User: The target is a VOC family protein from Chloroflexota.

Target sequence: MAHQVVHFEIPAEDVQRAVQFYSRLFGWEMEEAPGYPDYYMFDSSGGQELQGGAVQKRQPGMESPVNYISVESVSQMVGRIRELGGEILMDKSPVPGMGWIAIFHDTEGNTFGLWEDDQSAA

Starting minibinder: MKYTKEELLKSFEKGLEYYGKKVKKISEEEFQEAFDKFEKAVDFFEKKGFRNGIKWAMIFALLILIFN

Predicted structure:
């Protein structure tokens, strides 16, 4: 499997300003999630399942964009990240019925996420 | 792959149970409120055709629970 970006989070100091910027630049259709103020979602793939993202208020510890990479095994990748000098921030965790997620820092301090599709995750 | 509304709601319910027990003990009222908000988000995004993105909104909601 190719390890592709399947989702990304864009932090912003002013979420409305960022939403206008990306909407004008890329034509992304951006919608605020009901119940989650200042969290806007967009679909960069024109309705296909591969890529989309969100704009959110910048949080301490998540100051740069976070890309989520699809992998065949979060367990195996967590092990390889440690071997390669990365740091695991959130170890393999379930999204029940859908898959597994993990969050890490690479050797440069950038934050990335991992995603594994698995309908049996629990 | 697209998920049905039922699959999304069941996944979120189980996620709230799992993380609400292990990270932050939430009341029955907080559980129901979170579930109702997510159901409204699912209904809204289905009308807008954002089906593939709804999974990620759920993941965001669960991560907020873990880290707040």

Reply: All structures and binding effects here are computed predictions, not measurements.

User: What happens with binder edits Trp56 to Tyr and Ala57 to Arg?

Reply: In helix 3, Trp56 contacts target His7, Tyr68 and Trp115, and Ala57 meets target Met41. This step is predicted to destabilize the complex greatly. No reliable pose emerges; a smaller ring or buried charge could be responsible.

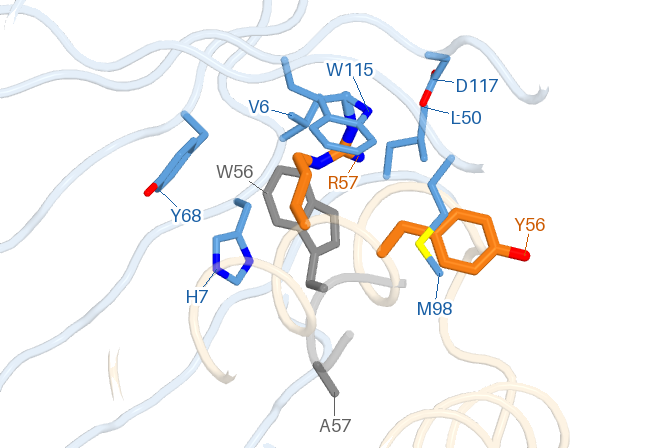
Trp56 to Tyr and Ala57 to Arg (old gray, new orange) near target His7, Tyr68 and Trp115 (blue). These views use one predicted model apiece and draw its polar contacts as dashes; the text counts only contacts that most of the models share.

User: Phe45 to Tyr and Ile59 to Leu?

Reply: Phe45, in helix 2, touches target Glu31, Ala33, Pro34 and Met41; Ile59, in helix 3, touches target Val95 and Trp115. Destabilization is predicted, with a pose too uncertain to explain it.

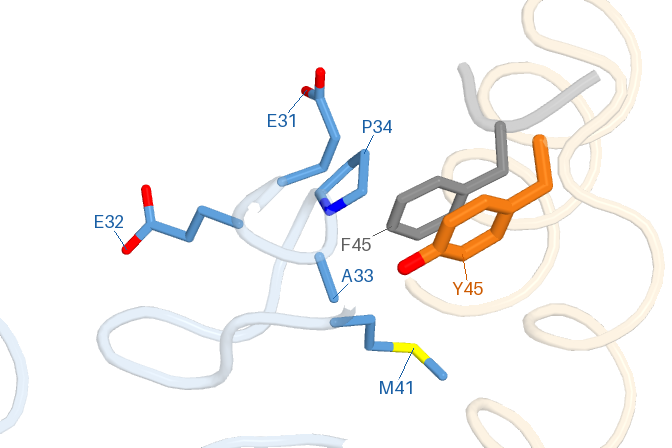
Phe45 to Tyr beside target Ala33, Pro34 and Met41.

User: Ala41 to Phe and Phe44 to Asp?

Reply: Binder Ala41 grazes target Pro34, while Phe44 covers target Glu31 and Pro34. The pair is predicted to destabilize the complex. Phe41 reaches target Ala33, Pro34 and Met41, but Asp44 only skims the proline, perhaps sacrificing useful ring packing.

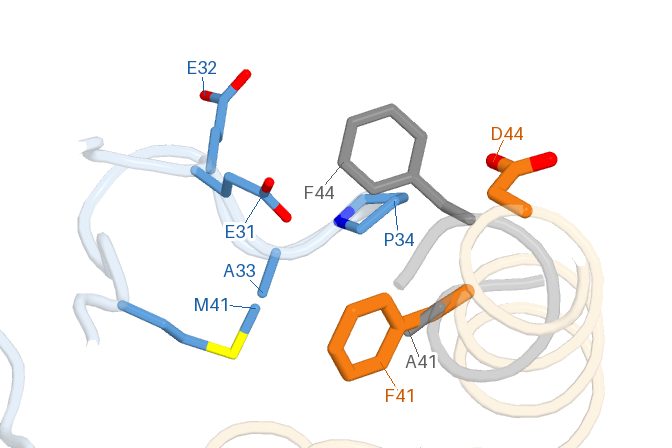
Ala41 to Phe and Phe44 to Asp near target Glu31 and Pro34.

User: Phe12 to Ile and Phe50 to Glu?

Reply: Phe12, in helix 1, brushes target Tyr36; loop residue Phe50 rests on target Glu31 and Phe42. The prediction is destabilization. The binder shifts, Ile12 has no lasting contact, and Glu50 sits near target Glu31, suggesting charge repulsion.

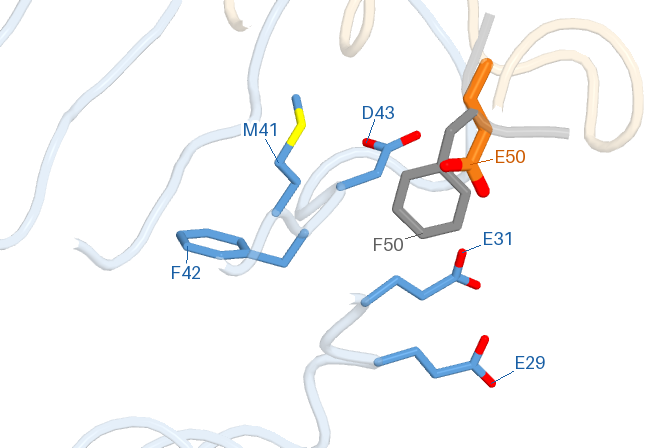
Phe50 to Glu near target Glu31 and Phe42.

User: Tyr3 to Trp and Trp56 to Thr?

Reply: Loop residue Tyr3 meets target Met98; Trp56 lies against target His7, Tyr68 and Trp115. Severe destabilization is predicted. The pose is unresolved, but threonine plausibly cannot fill that aromatic pocket.

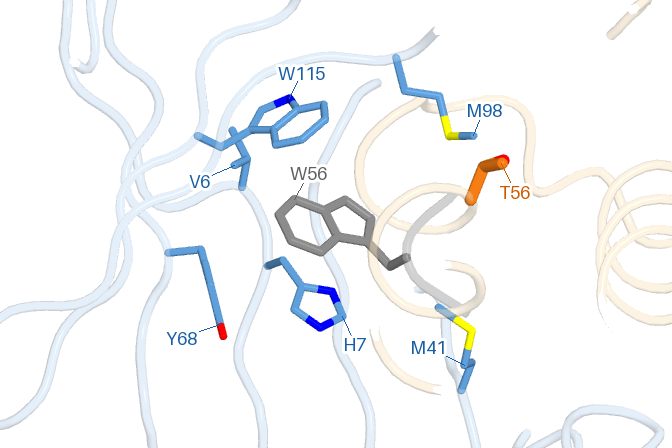
Trp56 to Thr among target His7, Tyr68 and Trp115.

User: Lys14 to Arg and Ile59 to Val?

Reply: Lys14, in helix 1, touches target Pro96, and Ile59 touches target Val95 and Trp115. This step is predicted to stabilize the complex greatly and becomes the baseline. Arg14 keeps its contact, while Val59 only grazes target Val95, Ile101 and Trp115. Valine may relieve crowding, though neither edit is isolated.

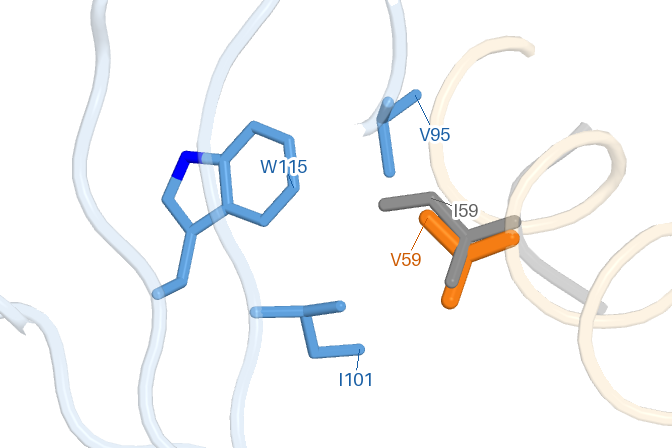
Ile59 to Val near target Val95, Ile101 and Trp115.

User: Met1 to Leu and Phe45 to Tyr?

Reply: In the baseline, Met1 touches target Gln119, and Phe45 touches target Ala33 and Met41. The edits are predicted to destabilize the complex. Leu1 disengages; Tyr45 adds target Pro34, but binder Phe50 and Ala57 lose target Met41. The hydroxyl may disturb neighboring packing.

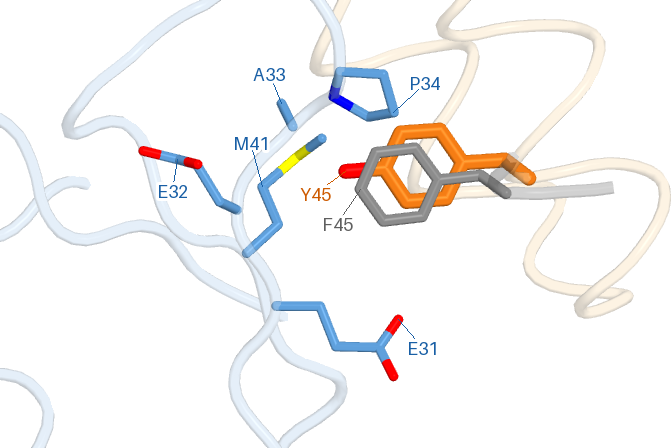
Phe45 to Tyr near target Ala33, Pro34 and Met41.

User: Lys40 to Phe and Leu63 to Tyr?

Reply: Lys40 skims target Pro34, and Leu63, in helix 3, meets target Met90. Strong destabilization is predicted. Both new rings lie against those same partners, so the contacts leave this unexplained.

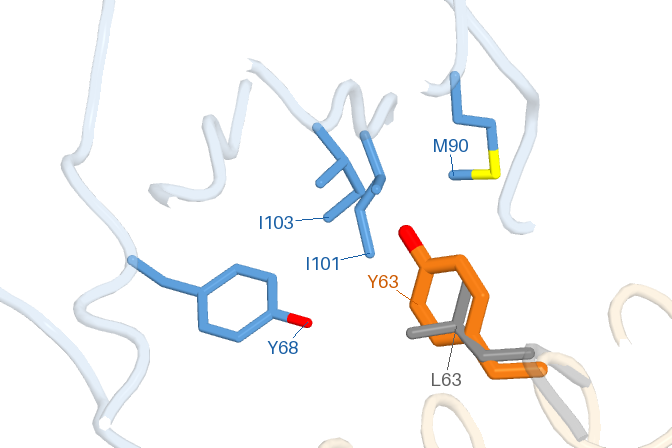
Leu63 to Tyr near target Met90 and Ile103.

User: Lys37 to Leu and Phe38 to Val?

Reply: In helix 2, Lys37 lies along target Gly35 and Tyr36, and Phe38 brushes that tyrosine. This is predicted to destabilize the complex sharply. Without a dependable pose, the cause is unclear.

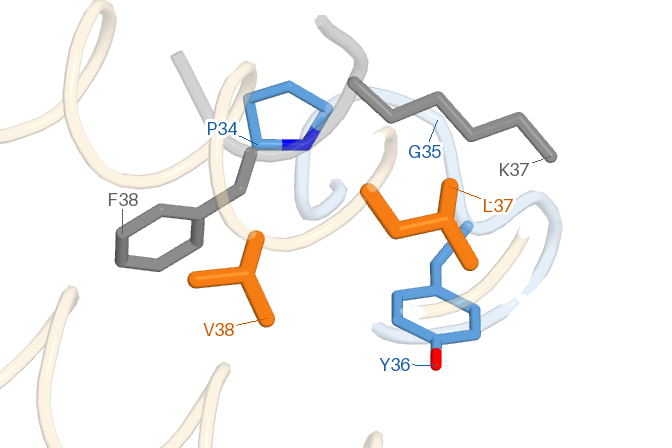
Lys37 to Leu and Phe38 to Val beside target Gly35 and Tyr36.

User: Ser11 to Tyr and Tyr18 to Met?

Reply: In helix 1, Ser11 hydrogen-bonds to the backbone of target Pro96, and Tyr18 covers target Pro94. A large destabilization is predicted. Tyr11 touches both prolines without that bond, Met18 makes only glancing contacts, and binder Tyr19 loses target Pro94. Bulk at position 11 may unsettle the helix.

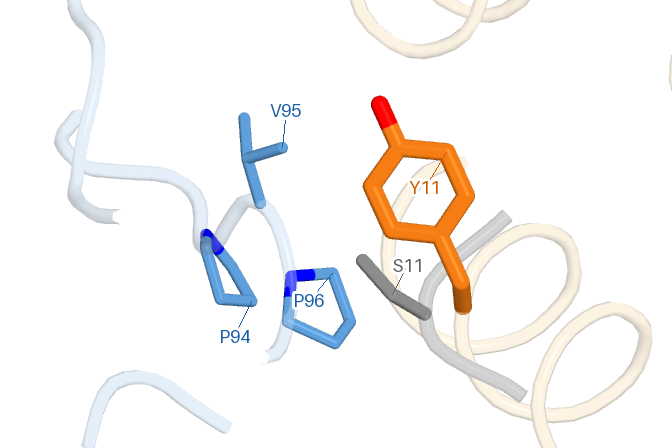
Ser11 to Tyr near target Pro94 and Pro96, with the old binder overlaid on the new pose.

User: Phe44 to Tyr and Ala61 to Gln?

Reply: Phe44 contacts target Glu31 and Pro34; Ala61, in helix 3, faces target Tyr36. Together they are predicted to destabilize the complex greatly. Tyr44 hydrogen-bonds to the glutamate and Gln61 keeps its partner, but binder Ala57 loses target Met41. Glutamine may be too large here.

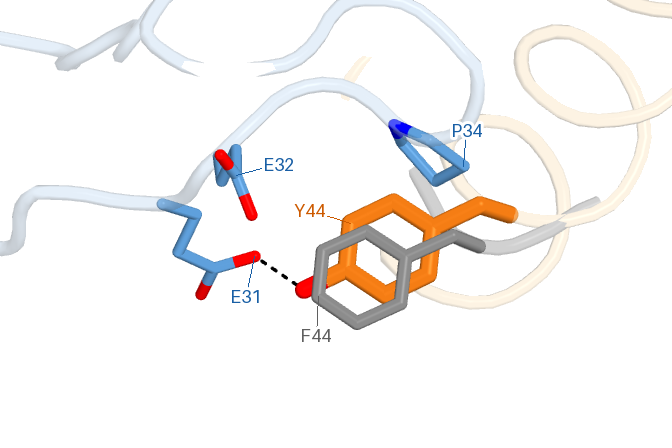
Phe44 to Tyr beside target Glu31 and Pro34.

User: Phe44 to Tyr and Ala57 to Leu?

Reply: Phe44 again starts on target Glu31 and Pro34; Ala57 reaches only target Met41. Stabilization is predicted, and both edits join the baseline. Tyr44 forms the same hydrogen bond, while Leu57 spans target Ala33, Tyr36, Tyr39 and Met41, probably filling a hydrophobic hollow. Since both steps share Tyr44, Gln61 looks like the previous liability.

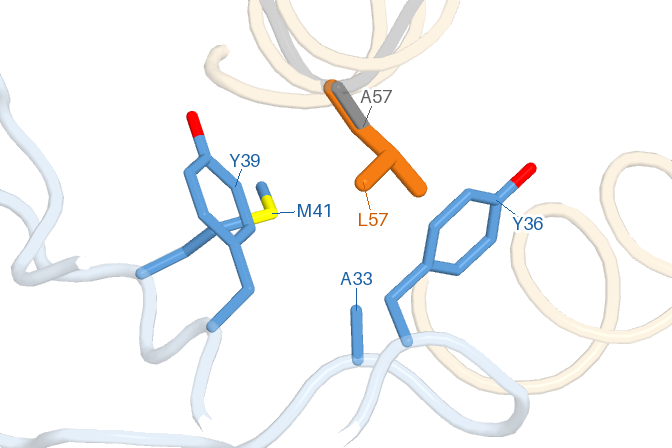
Ala57 to Leu among target Ala33, Tyr36, Tyr39 and Met41.

User: Arg14 to Val and Leu57 to Met?

Reply: Arg14 touches target Pro96, and Leu57 occupies that hollow. The step is predicted to destabilize the complex. Val14 retains its contact, but Met57 misses target Tyr36, suggesting branched leucine fits better.

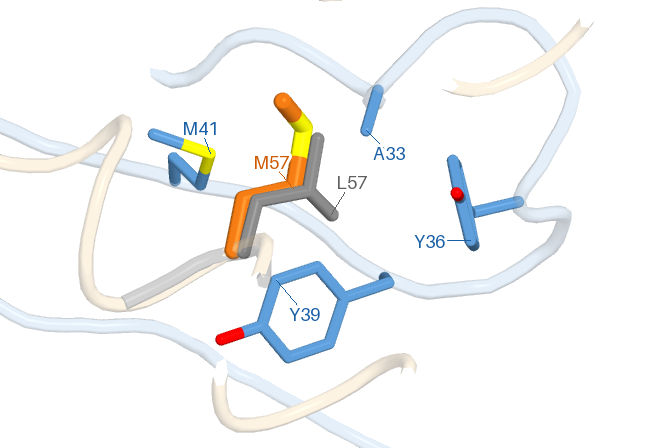
Leu57 to Met near target Tyr36, Tyr39 and Met41.

User: Tyr18 to Val and Trp56 to Gln?

Reply: Tyr18 covers target Pro94; Trp56 meets target His7, Tyr68 and Trp115. The predicted destabilization is large. No trustworthy pose remains, possibly because two broad aromatic surfaces disappear.

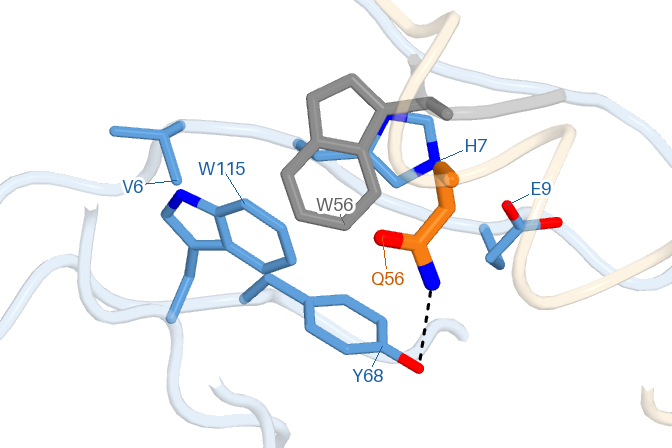
Trp56 to Gln near target His7, Tyr68 and Trp115.

User: Tyr44 to Phe and Asn52 to Thr?

Reply: Tyr44 hydrogen-bonds to target Glu31 and touches Pro34; binder loop residue Asn52 lacks a steady partner. This is predicted to stabilize the complex and becomes the baseline. Phe44 rests against both partners, while Thr52 hydrogen-bonds through its backbone to target Asp43 and also bonds to the backbone of target Gln51. Threonine may organize the loop, though the credit cannot be separated.

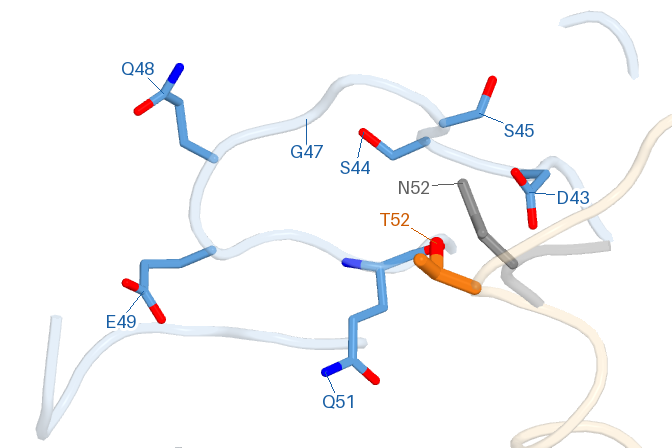
Asn52 to Thr near target Asp43 and Gln51.

User: Arg14 to Lys and Trp56 to Ile?

Reply: Arg14 meets target Pro96; Trp56 now touches target Val6, His7, Tyr68 and Trp115 and hydrogen-bonds to Gln51. Predictions show strong destabilization. Lys14 keeps its contact, but Ile56 reaches only target His7, Glu9 and Tyr68, and the binder loop loses bonds to target Asp43. Tryptophan may also brace that loop.

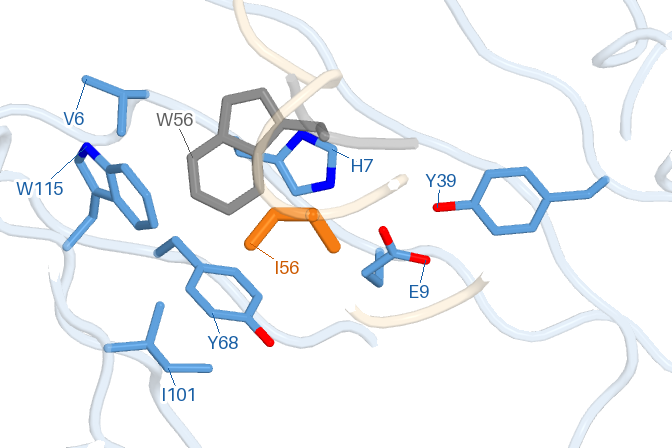
Trp56 to Ile near target His7, Glu9, Tyr68 and Trp115.

User: Arg14 to His and Lys37 to Arg?

Reply: Arg14 contacts target Pro96, and Lys37 contacts target Gly35 and Tyr36. Predicted stability is essentially unchanged, so the baseline stays. Both replacements keep those partners, which may explain the tolerance.

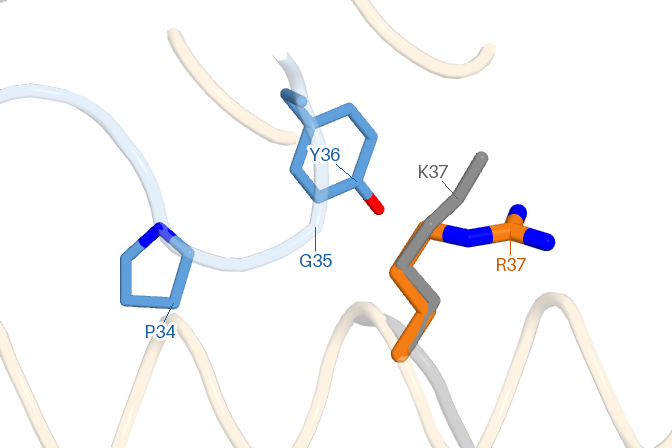
Lys37 to Arg beside target Gly35 and Tyr36.

User: Phe50 to Leu and Phe60 to Gln?

Reply: Phe50 covers target Glu31, Met41, Phe42 and Asp43; Phe60 meets target Tyr36 and Tyr39. The pair is expected to destabilize the complex. Leu50 disengages and loop bonds to target Asp43 disappear. Gln60 hydrogen-bonds to target Tyr68, apparently too little compensation for two lost rings.

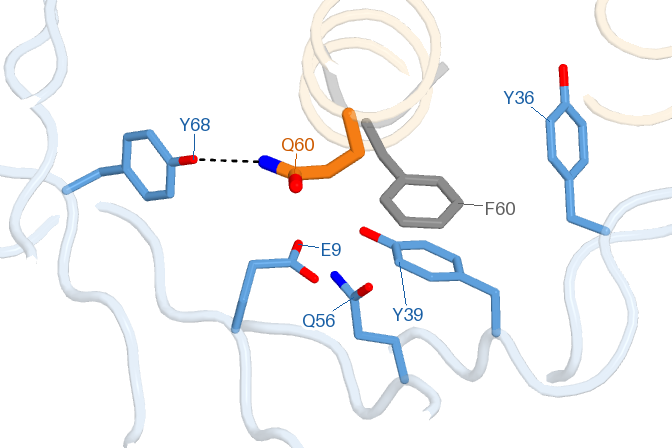
Phe60 to Gln near target Tyr36, Tyr39 and Tyr68.

User: Tyr18 to Trp and Lys55 to Gln?

Reply: Tyr18 touches target Pro94; Lys55 hydrogen-bonds to target Gln51 and lies across Met98 and Trp115. Destabilization is predicted. Trp18 adds target Ser93, but binder Tyr19 loses target Pro94, and Gln55 keeps only the hydrogen bond. Lysine's long hydrocarbon stem may matter.

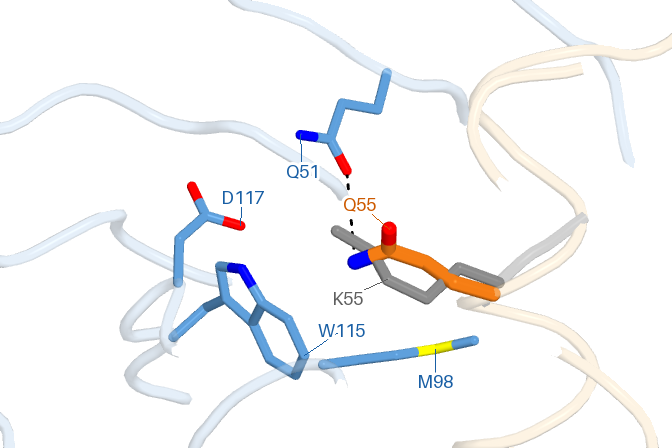
Lys55 to Gln near target Gln51, Met98 and Trp115.

User: Which design is best overall?

Reply: The baseline carrying Lys14 to Arg, Asn52 to Thr, Ala57 to Leu and Ile59 to Val, with Phe44 restored, is predicted to form a far more stable complex than the start.

Final sequence: MKYTKEELLKSFERGLEYYGKKVKKISEEEFQEAFDKFEKAVDFFEKKGFRTGIKWLMVFALLILIFN

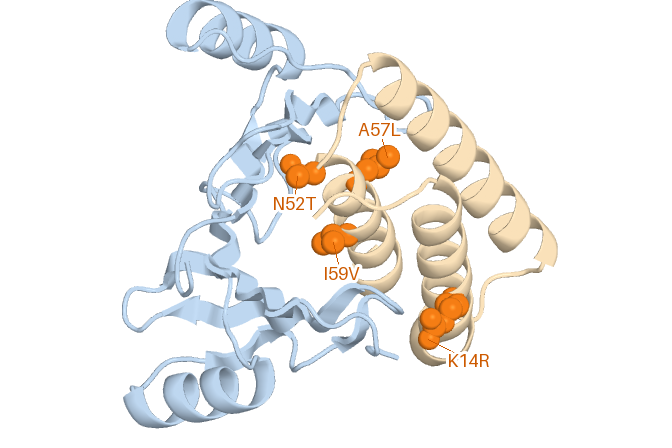
The final complex, with target pale blue, binder pale orange and changed side chains as orange spheres.

User: What does this target want from a binder?

Reply: The predictions favor a hydrophobic helix 3, with Trp56 against target His7, Tyr68 and Trp115, and Leu57 and Phe60 against target Tyr36 and Tyr39. Around these, the binder appears to benefit from long Lys55, compact Val59, small Ala61 and aliphatic Leu63.

They also favor phenylalanines at binder positions 44, 45 and 50 over the target's Glu31 and Met41 patch, a Thr52 loop bonded to target Asp43, and small, polar Ser11 with aromatic Tyr18 along target Pro96 and Pro94.

They disfavor replacing binder Trp56, placing acids near target Glu31, and enlarging binder positions 11, 61 or 63. Because edits come in pairs, these individual preferences remain inferences.